# Shaping a Helical Minibinder for a Thioredoxin Family Protein

The target is a thioredoxin family protein from Betaproteobacteria: MKKSIWPLLLFVCLAVTLNSGAQAADRADQPYDESANAPAQVTQAFATAKAQGKRVLIVFGANWCGDCRMLDAEFKKPAMQSLLGANFVTVKINVGRFDKNLDVVKPYGDVIKKGIPSIVVATADRQLIYATSGGELADARGMGEDWIAEFFRGLAGKGLSR

The starting design is a minibinder of 81 residues: SEELDREFDKLEADAEGAMIALINQFLVNKNRLLRNPEDEEVQRDDAEQMQLIQEHYVTSQIELAAAEEEYDRKKAEEAAQ

The predicted pose of the binder on its target:
């Protein structure tokens, strides 16, 4: 039988928690629908994108993720809504504790492994254009709203000359 | 059977992958907490992500133990044919 790394992960987990005294708290903002049928959402997004001549922007995240909540708040600002709406059909997919909707993630590779929020941009015909496989957005709160706006402005330009 | 082995290996790999990803995300937020120790949202995120790691560990150990017991039972049945 293959040797498990769980004893090593236990040791790391215990070391991480040894000096914590803070309590988790419920959060009011829940931008990810934990009960959604994610495969159906993605299928519908591609159909809509084909009908509208747009690309699909898939956002992977979770409600516990502060950078994910901040990114969603940025998406709701009028300038960002205008930019994204002109270029993409956007769908948000809950990944839970990195244990939900992995079948939706898998076609795009290890896009969530190095951090969330993560994104995929694809054509309406499901051809991958771009993915944040290196955790580029995982520190979105630290980068700030101006950086986020410039990132998505640049993203909206990807693939247009082809 | 090879299918039974593959099913167990996948379950374990998925659980381990999720734990590694949770730890990575926690470290990103921990670094933010060190730079911004008074930020209440970052403090709450730190506590919540730590709880997620603990819960994932406990849940995964229970699920993997149950799966291993079922794996052992099916292997014993195959050997008894």
């Amino acid at each position: 039988m293959k040797k498990s790394i769980w004893p090593l992960l236990l040791f790391v987990c215990l070391a991480v928690t040894l000096n914590s005294g803070a309590q988790a708290a419920d959060r009011a903002d829940q931008p990810y629908d934990e009960s959604a049928n994610a495969p159906a959402q993605v299928t519908q997004a591609f159909a809509t994108a084909k009908a509208q001549g747009k690309r699909v922007l898939i956002v992977f995240g979770a409600n516990w993720c502060g950078d994910c909540r901040m990114l969603d708040a940025e998406f709701k600002k009028p300038a960002m809504q205008s930019l994204l709406g002109a270029n993409f059909v956007t769908v948000k997919i809950n990944v839970g504790r990195f244990d939900k909707n992995l079948d939706v993630v898998k076609p795009y590779g290890d896009v969530i492994k190095k951090g969330i929020p993560s994104i995929v941009v694809a054509t309406a015909d499901r051809q991958l254009i771009y993915a944040t496989s290196g955790g580029e957005l995982a520190d979105a709160r630290g980068m700030g709203e101006d950086w986020i706006a410039e990132f998505f402005r640049g993203l909206a330009g990807k693939g247009l000359s082809r | 059977s090879e299918e039974l082995d593959r099913e167990f290996d996948k379950l374990e790999a998925d659980a381990e992958g999720a734990m590694i990803a949770l730890i990575n995300q926690f470290l990103v937020n921990k670094n933010r907490l060190l730079r911004n120790p008074e930020d209440e949202e970052v403090q709450r995120d730190d506590a919540e992500q730590m709880q997620l790691i603990q819960e994932h560990y406990v849940t995964s150990q229970i699920e993997l133990a149950a799966a291993e017991e079922e794996y052992d039972r099916k292997k014993a049945e195959e050997a008894a044919q």

Two binder helices lie against a site of mixed chemistry. The target offers a hydrophobic helix near its N-terminus (Ile5, Trp6, Leu9, Leu10), aromatic loop residues (Trp64, Phe98) and a loop running from Ile112 to Ile116. It also presents basic residues (Arg27, Arg69, Arg97, Arg141) and acidic ones (Asp67, Asp139).

All structures and binding effects here are computed from modelled interfaces, not measured. Each step makes substitutions in the working design, the best binder so far.

## Step 1: Ala15Phe/Glu41Lys

Binder Ala15, in helix 1, rests against target Trp6, while Glu41, in helix 2, forms a salt bridge with target Arg69. Our model suggests that Ala15Phe/Glu41Lys hinders recognition of the target, and the pair is dropped.

Phe15 still meets the tryptophan, and binder Asn24 gains a hydrogen bond to the backbone of target Lys113, but Lys41 finds no lasting partner. Reversing a charge beside an arginine is a plausible cause, though neither substitution is isolated.

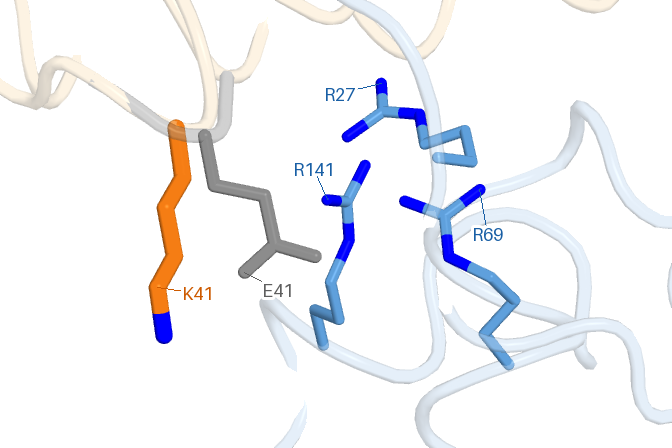
Glu41Lys near target Arg27, Arg69 and Arg141, with the old side chain gray, the new one orange and target residues blue. These views use one predicted model apiece and draw its polar contacts as dashes; some don't hold up in repeat predictions, and the text doesn't count them.

## Step 2: Glu16Leu

Binder Glu16, in helix 1, hydrogen-bonds to target Ser4 and Trp6 and lies against Ile5 and Trp6. Taken on its own, Glu16Leu appears binding-neutral in the model and is not kept.

Leucine retains the packing without the hydrogen bonds, while binder Phe8 and Asp9 pick up target Lys2. The losses and gains may cancel.

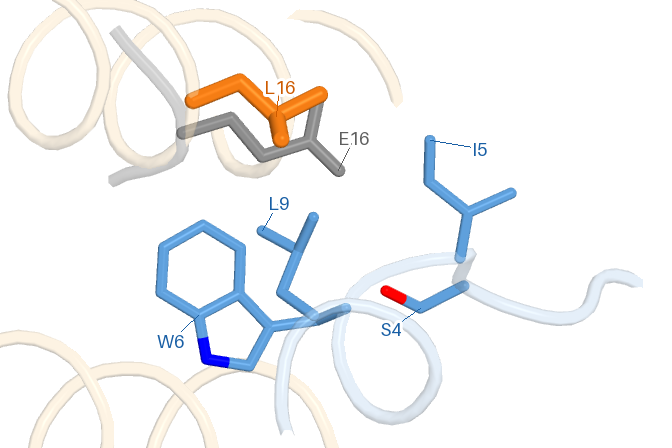
Glu16Leu with target Ser4, Ile5, Trp6 and Leu9.

## Step 3: Arg35Gln/Glu41Leu

Binder Arg35, in helix 1, and Glu41 form salt bridges with target Asp139 and Arg69, respectively. The predicted change in binding for Arg35Gln/Glu41Leu is a decrease, so the working design stands.

Both bridges disappear, and Leu41 only grazes target Arg141. Binder Asp45 and Glu48 also lose their bridges to target Arg27. Both variants lacking Glu41 fare worse, which suggests that its charge matters, although each carries a second substitution.

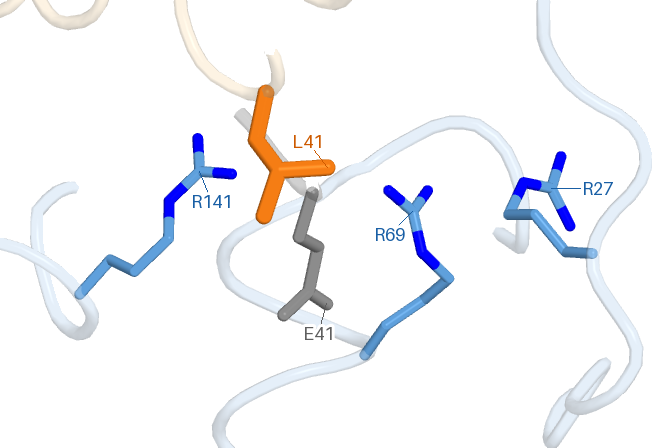
Glu41Leu with target Arg27, Arg69 and Arg141.

## Step 4: Ala21Ser

Binder Ala21, in helix 1, touches target Phe98. For Ala21Ser, the computed binding verdict is favorable, and this variant becomes the working design.

Serine keeps that contact, reaches target Lys113 and hydrogen-bonds to its backbone. Binder Asn24 engages target Lys113 and Lys114, and binder Gln25 meets target Gly115. A hydroxyl adds hydrogen bonding with little bulk, which probably helps seat the helix against this loop.

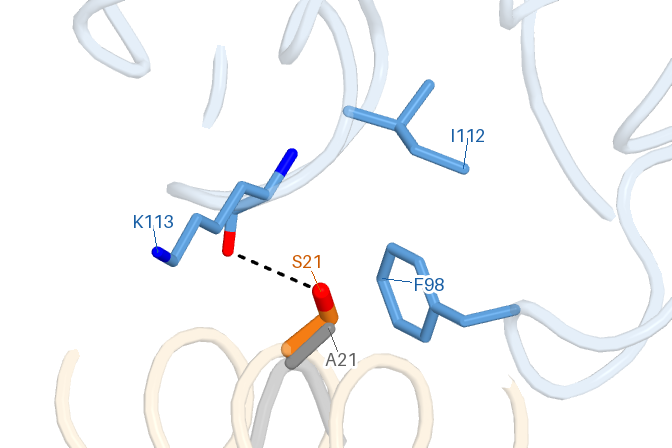
Ala21Ser with target Phe98, Ile112 and Lys113.

## Step 5: His56Met

Binder His56, in helix 2, only brushes target Trp6. Set against the working design, the His56Met variant has far inferior predicted binding and is discarded.

Methionine lies against target Arg97 and Asp99. Elsewhere some packing is gained, but binder Glu16 loses its hydrogen bond to target Trp6, and binder Arg32 its packing against target Arg141. A nonpolar side chain may suit these charged neighbors poorly, but the contacts do not explain so large a loss.

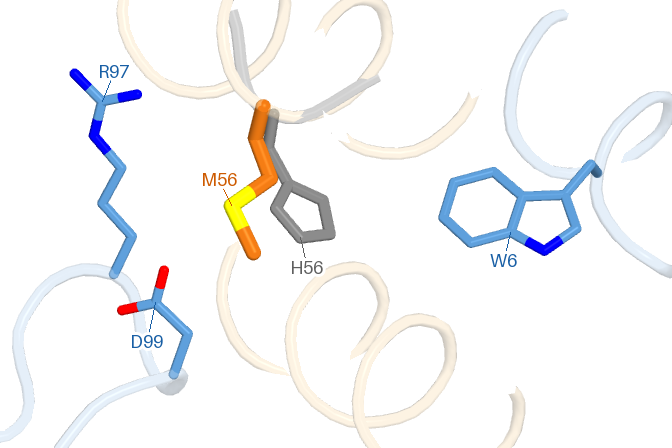
His56Met with target Trp6, Arg97 and Asp99.

## Step 6: Arg32Gly

Binder Arg32, in helix 1, bridges to target Asp67 and Asp139 and lies against Arg141 despite their like charges. As far as predicted binding goes, Arg32Gly is severely detrimental and is rejected.

The model cannot place this variant reliably. Glycine removes the salt-bridging side chain and tends to destabilize helices, and either effect could contribute.

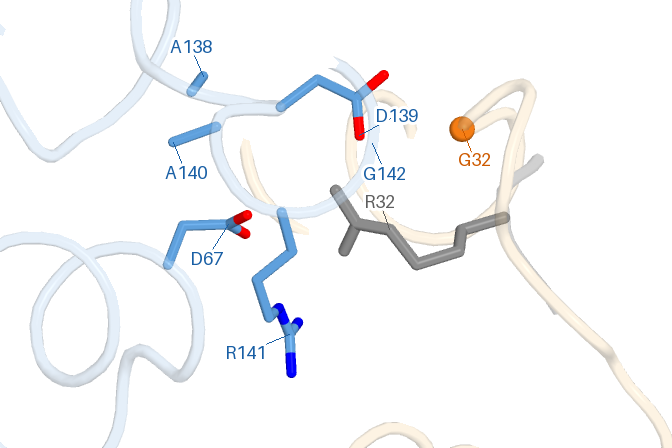
Arg32Gly laid onto the earlier design's pose, near target Asp67, Asp139 and Arg141.

## Step 7: Met19Arg

Binder Met19, in helix 1, nestles against target Trp6 and Leu9. Our model suggests that Met19Arg greatly hinders recognition, so methionine stays.

No trustworthy bound arrangement emerges. The likely problem is the cost of pressing a charged group into a hydrophobic patch.

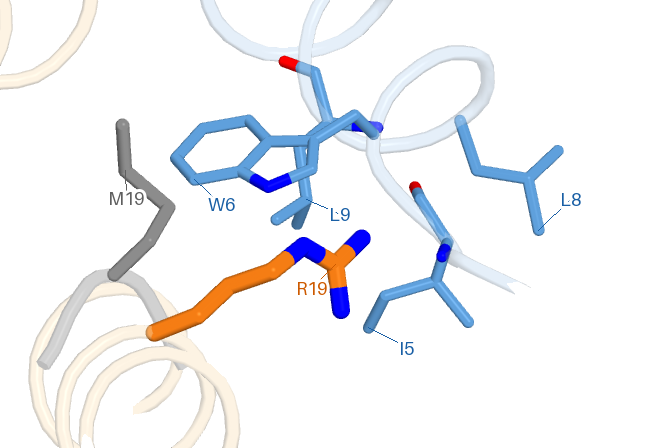
Met19Arg laid onto the earlier design's pose, near target Ile5, Trp6, Leu8 and Leu9.

## Step 8: Ala15Phe/Met50Tyr

Binder Ala15 touches target Trp6, and binder Met50, in helix 2, contacts target Val16, Asn19 and Ser20. Taken as a pair, Ala15Phe/Met50Tyr appears binding-neutral in the model and is not adopted.

Neither new ring holds a consistent contact, so the added bulk seems to offer nothing. Since Phe15 is tolerated here, Glu41Lys becomes the likelier cause of the loss in step 1.

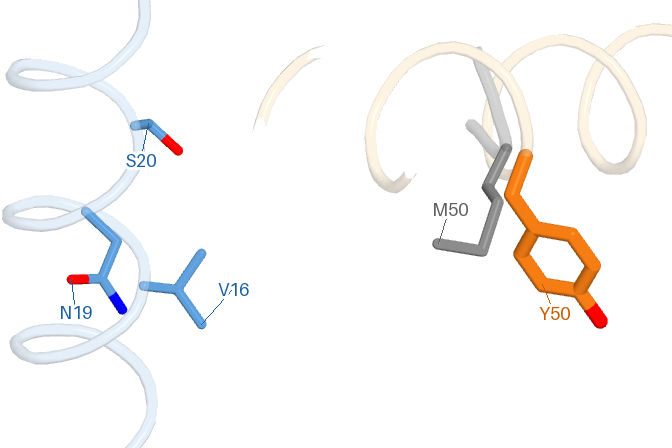
Met50Tyr with target Val16, Asn19 and Ser20.

## Step 9: Ile23Ala

Binder Ile23, in helix 1, leans on target Val12. The predicted change in binding for Ile23Ala is essentially none, and the working design stands.

Alanine just skims target Cys13, while binder Ile20 gains contact with target Lys113. The large side chain at position 23 appears dispensable.

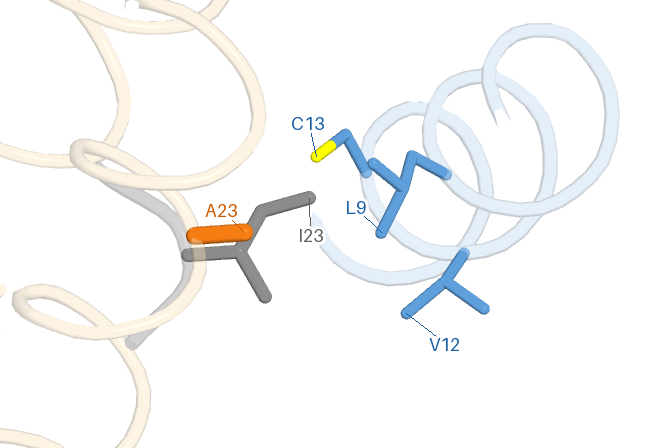
Ile23Ala with target Leu9, Val12 and Cys13.

## Step 10: Ile23Val/Gln25Asn

Binder Ile23 touches target Val12. On the same helix, Gln25 contacts target Trp64, Phe98, Gly115 and Ile116, and hydrogen-bonds to the Ile116 backbone. For Ile23Val/Gln25Asn, the computed binding verdict is favorable, and both substitutions join Ala21Ser in the working design.

Val23 has no persistent target contact. Asn25 keeps the backbone hydrogen bond and the packing with target Trp64 and Gly115. A shorter amide may make the same bond while giving up less flexibility, but neither substitution is tested alone, so the credit belongs to the pair.

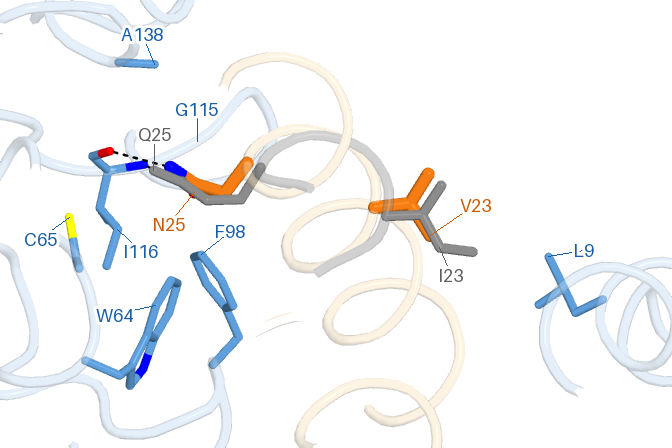
Ile23Val/Gln25Asn with target Leu9, Trp64, Phe98, Gly115 and Ile116.

## Step 11: Gln49Glu/Leu52Glu

Binder Gln49 and Leu52, in helix 2, both rest against target Trp64. Set against the working design, the Gln49Glu/Leu52Glu variant has far inferior predicted binding and is dropped.

Its position on the target is uncertain. Two carboxylates, which prefer water, probably make a poor cover for an aromatic ring.

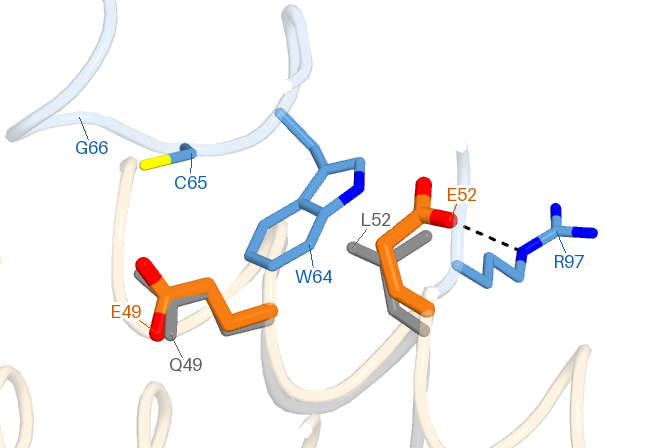
Gln49Glu/Leu52Glu with target Trp64, Cys65, Gly66 and Arg97.

## Step 12: Leu52Glu

Here only binder Leu52, the partner of target Trp64, changes. As far as modelled binding goes, Leu52Glu is strongly detrimental, and leucine stays.

Again the model finds no dependable complex. This substitution alone is enough for a large loss, plausibly because it replaces hydrophobic packing with charge.

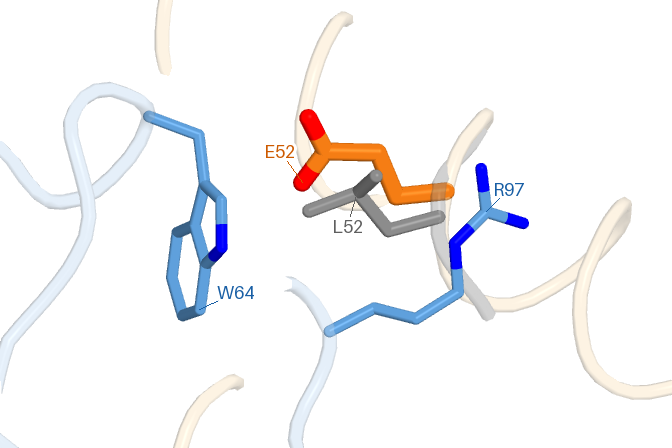
Leu52Glu laid onto the earlier design's pose, near target Trp64 and Arg97.

## Step 13: Leu52Glu/His56Met

Binder Leu52 covers target Trp64, while binder His56 lightly touches target Trp6 and Arg97. Our model suggests that Leu52Glu/His56Met greatly hinders recognition, and it is set aside.

The bound geometry is unresolved. Each substitution is costly alone, and neither appears to compensate for the other.

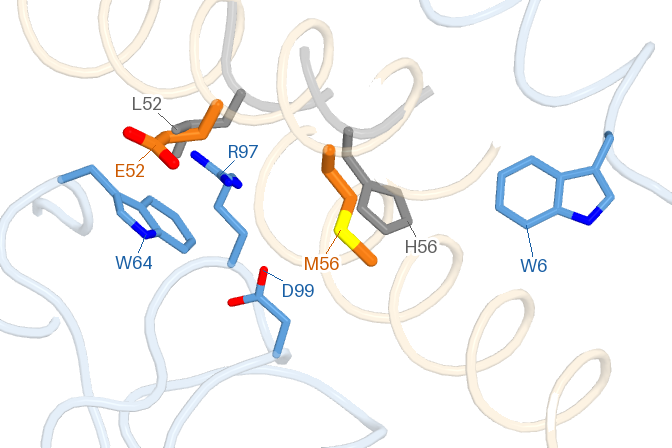
Leu52Glu/His56Met with target Trp6, Trp64, Arg97 and Asp99.

## Step 14: Gln49Glu/His56Met

Binder Gln49 meets target Trp64, and binder His56 sits at the fringe of target Trp6 and Arg97. Taken together, these substitutions appear to strongly disfavor binding in the model, and neither is kept.

Glu49 still contacts target Trp64, and Met56 settles against target Arg97. Binder Ile20 and Asn24 lose their packing with target Lys113 and Lys114. His56Met could account for the loss, as in step 5, so the effect of Gln49Glu remains unknown.

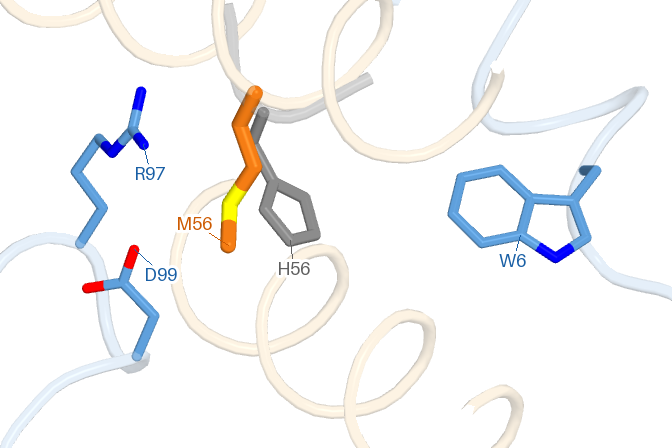
His56Met with target Trp6, Arg97 and Asp99.

## Step 15: Leu52Glu/Ser60Thr

In helix 2, binder Leu52 and Ser60 contact target Trp64 and Trp6, respectively. The predicted change in binding for Leu52Glu/Ser60Thr is a large decrease, and the pair is rejected.

The complex is too uncertain for its contacts to be read. Given step 12, Leu52Glu is the probable cause.

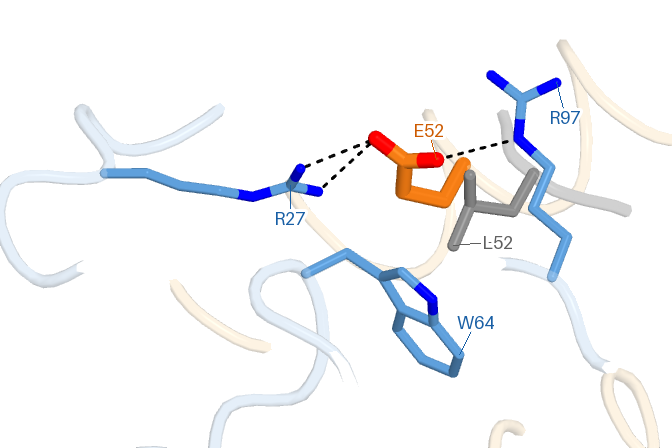
Leu52Glu with target Arg27, Trp64 and Arg97.

## Step 16: Ser60Thr

Binder Ser60, lying against target Trp6, now changes alone. For Ser60Thr, the computed binding verdict is neutral, and serine stays.

Threonine keeps the same contact, its extra methyl group apparently making little difference. This supports attributing the previous loss to Leu52Glu.

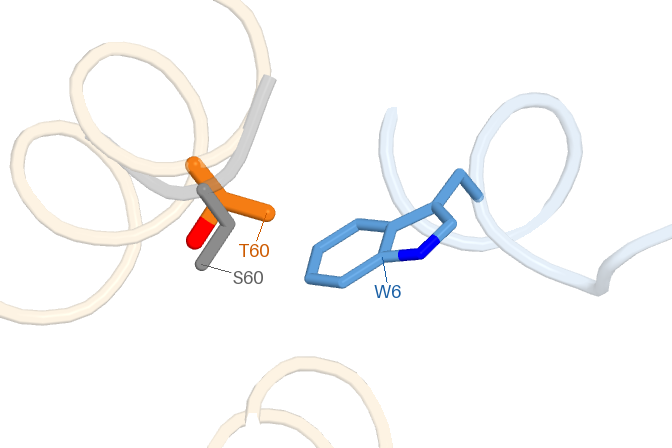
Ser60Thr with target Trp6.

## Step 17: Leu22Asn/Ala47Asn

Binder Leu22, in helix 1, fits against target Arg97 and Phe98, and binder Ala47, in helix 2, touches target Ala22. Set against the working design, the Leu22Asn/Ala47Asn variant has far inferior predicted binding and is discarded.

The model settles on no clear placement. Turning nonpolar contacts into polar amides probably disrupts packing, though the two positions cannot be separated.

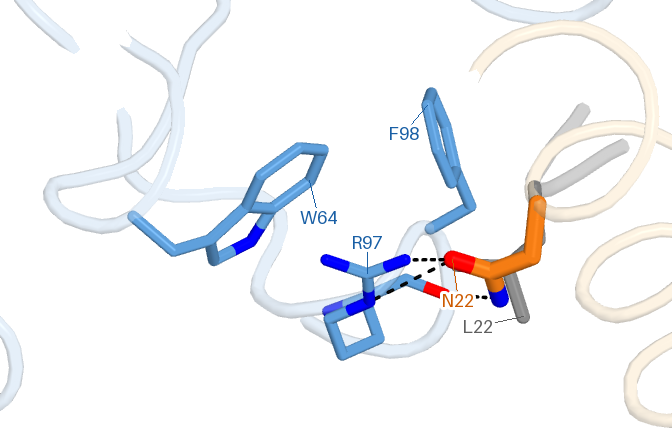
Leu22Asn with target Trp64, Arg97 and Phe98.

## Step 18: Glu38Asn

Binder Glu38, in the loop between the helices, has no regular partner on the target. As far as predicted binding goes, Glu38Asn is neutral and is not adopted.

Asparagine has no regular partner either, consistent with a position outside the interface.

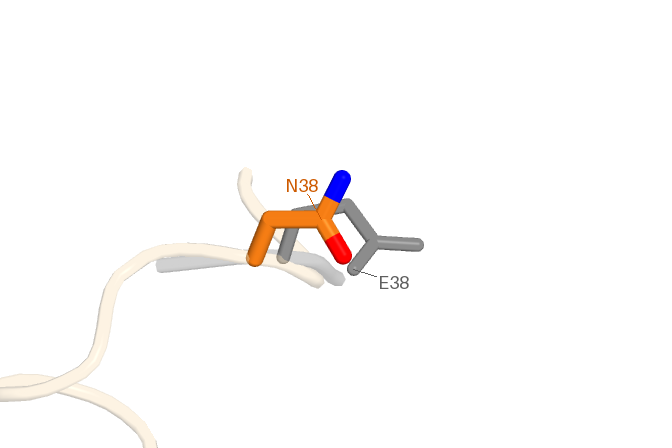
Glu38Asn, with no target residue close enough to be drawn.

## The final design

The best design carries Ala21Ser/Ile23Val/Gln25Asn. Its interface is modelled with confidence, and its predicted binding is far better than that of the start.

Its sequence is: SEELDREFDKLEADAEGAMISLVNNFLVNKNRLLRNPEDEEVQRDDAEQMQLIQEHYVTSQIELAAAEEEYDRKKAEEAAQ

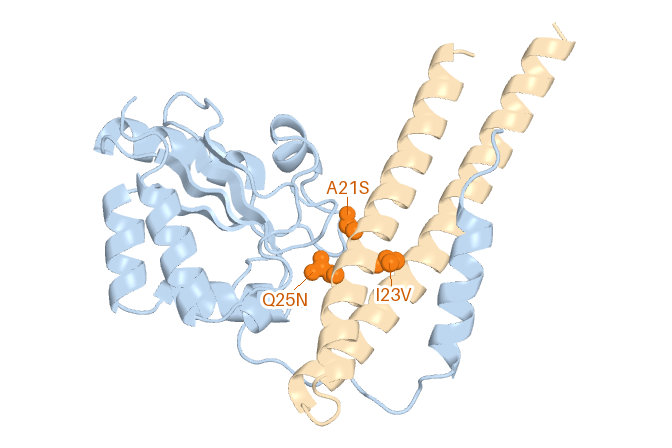
The whole final complex, with the target pale blue, the binder pale orange and the side chains that differ from the start as orange spheres.

## What this target wants from a binder

The predictions favor short polar side chains facing the target loop from Ile112 to Ile116. Binder Ser21, Asn24 and Asn25 all hydrogen-bond to its backbone. The gain from Ser21 is isolated, whereas Asn25 shares its credit with Val23.

Against the target's aromatic residues, the predictions favor hydrophobic partners: binder Met19 on target Trp6, binder Leu52 on target Trp64 and, less certainly, binder Leu22 on target Phe98. They also favor complementary charge, with binder Arg32 facing target Asp67 and Asp139, and probably binder Glu41 facing target Arg69 and Arg141.

The substitutions tried at binder positions 16, 38 and 60 make little predicted difference. The changes to avoid, according to the model, are charge at 19 or 52, glycine at 32, methionine at 56 and probably loss of the acid at 41.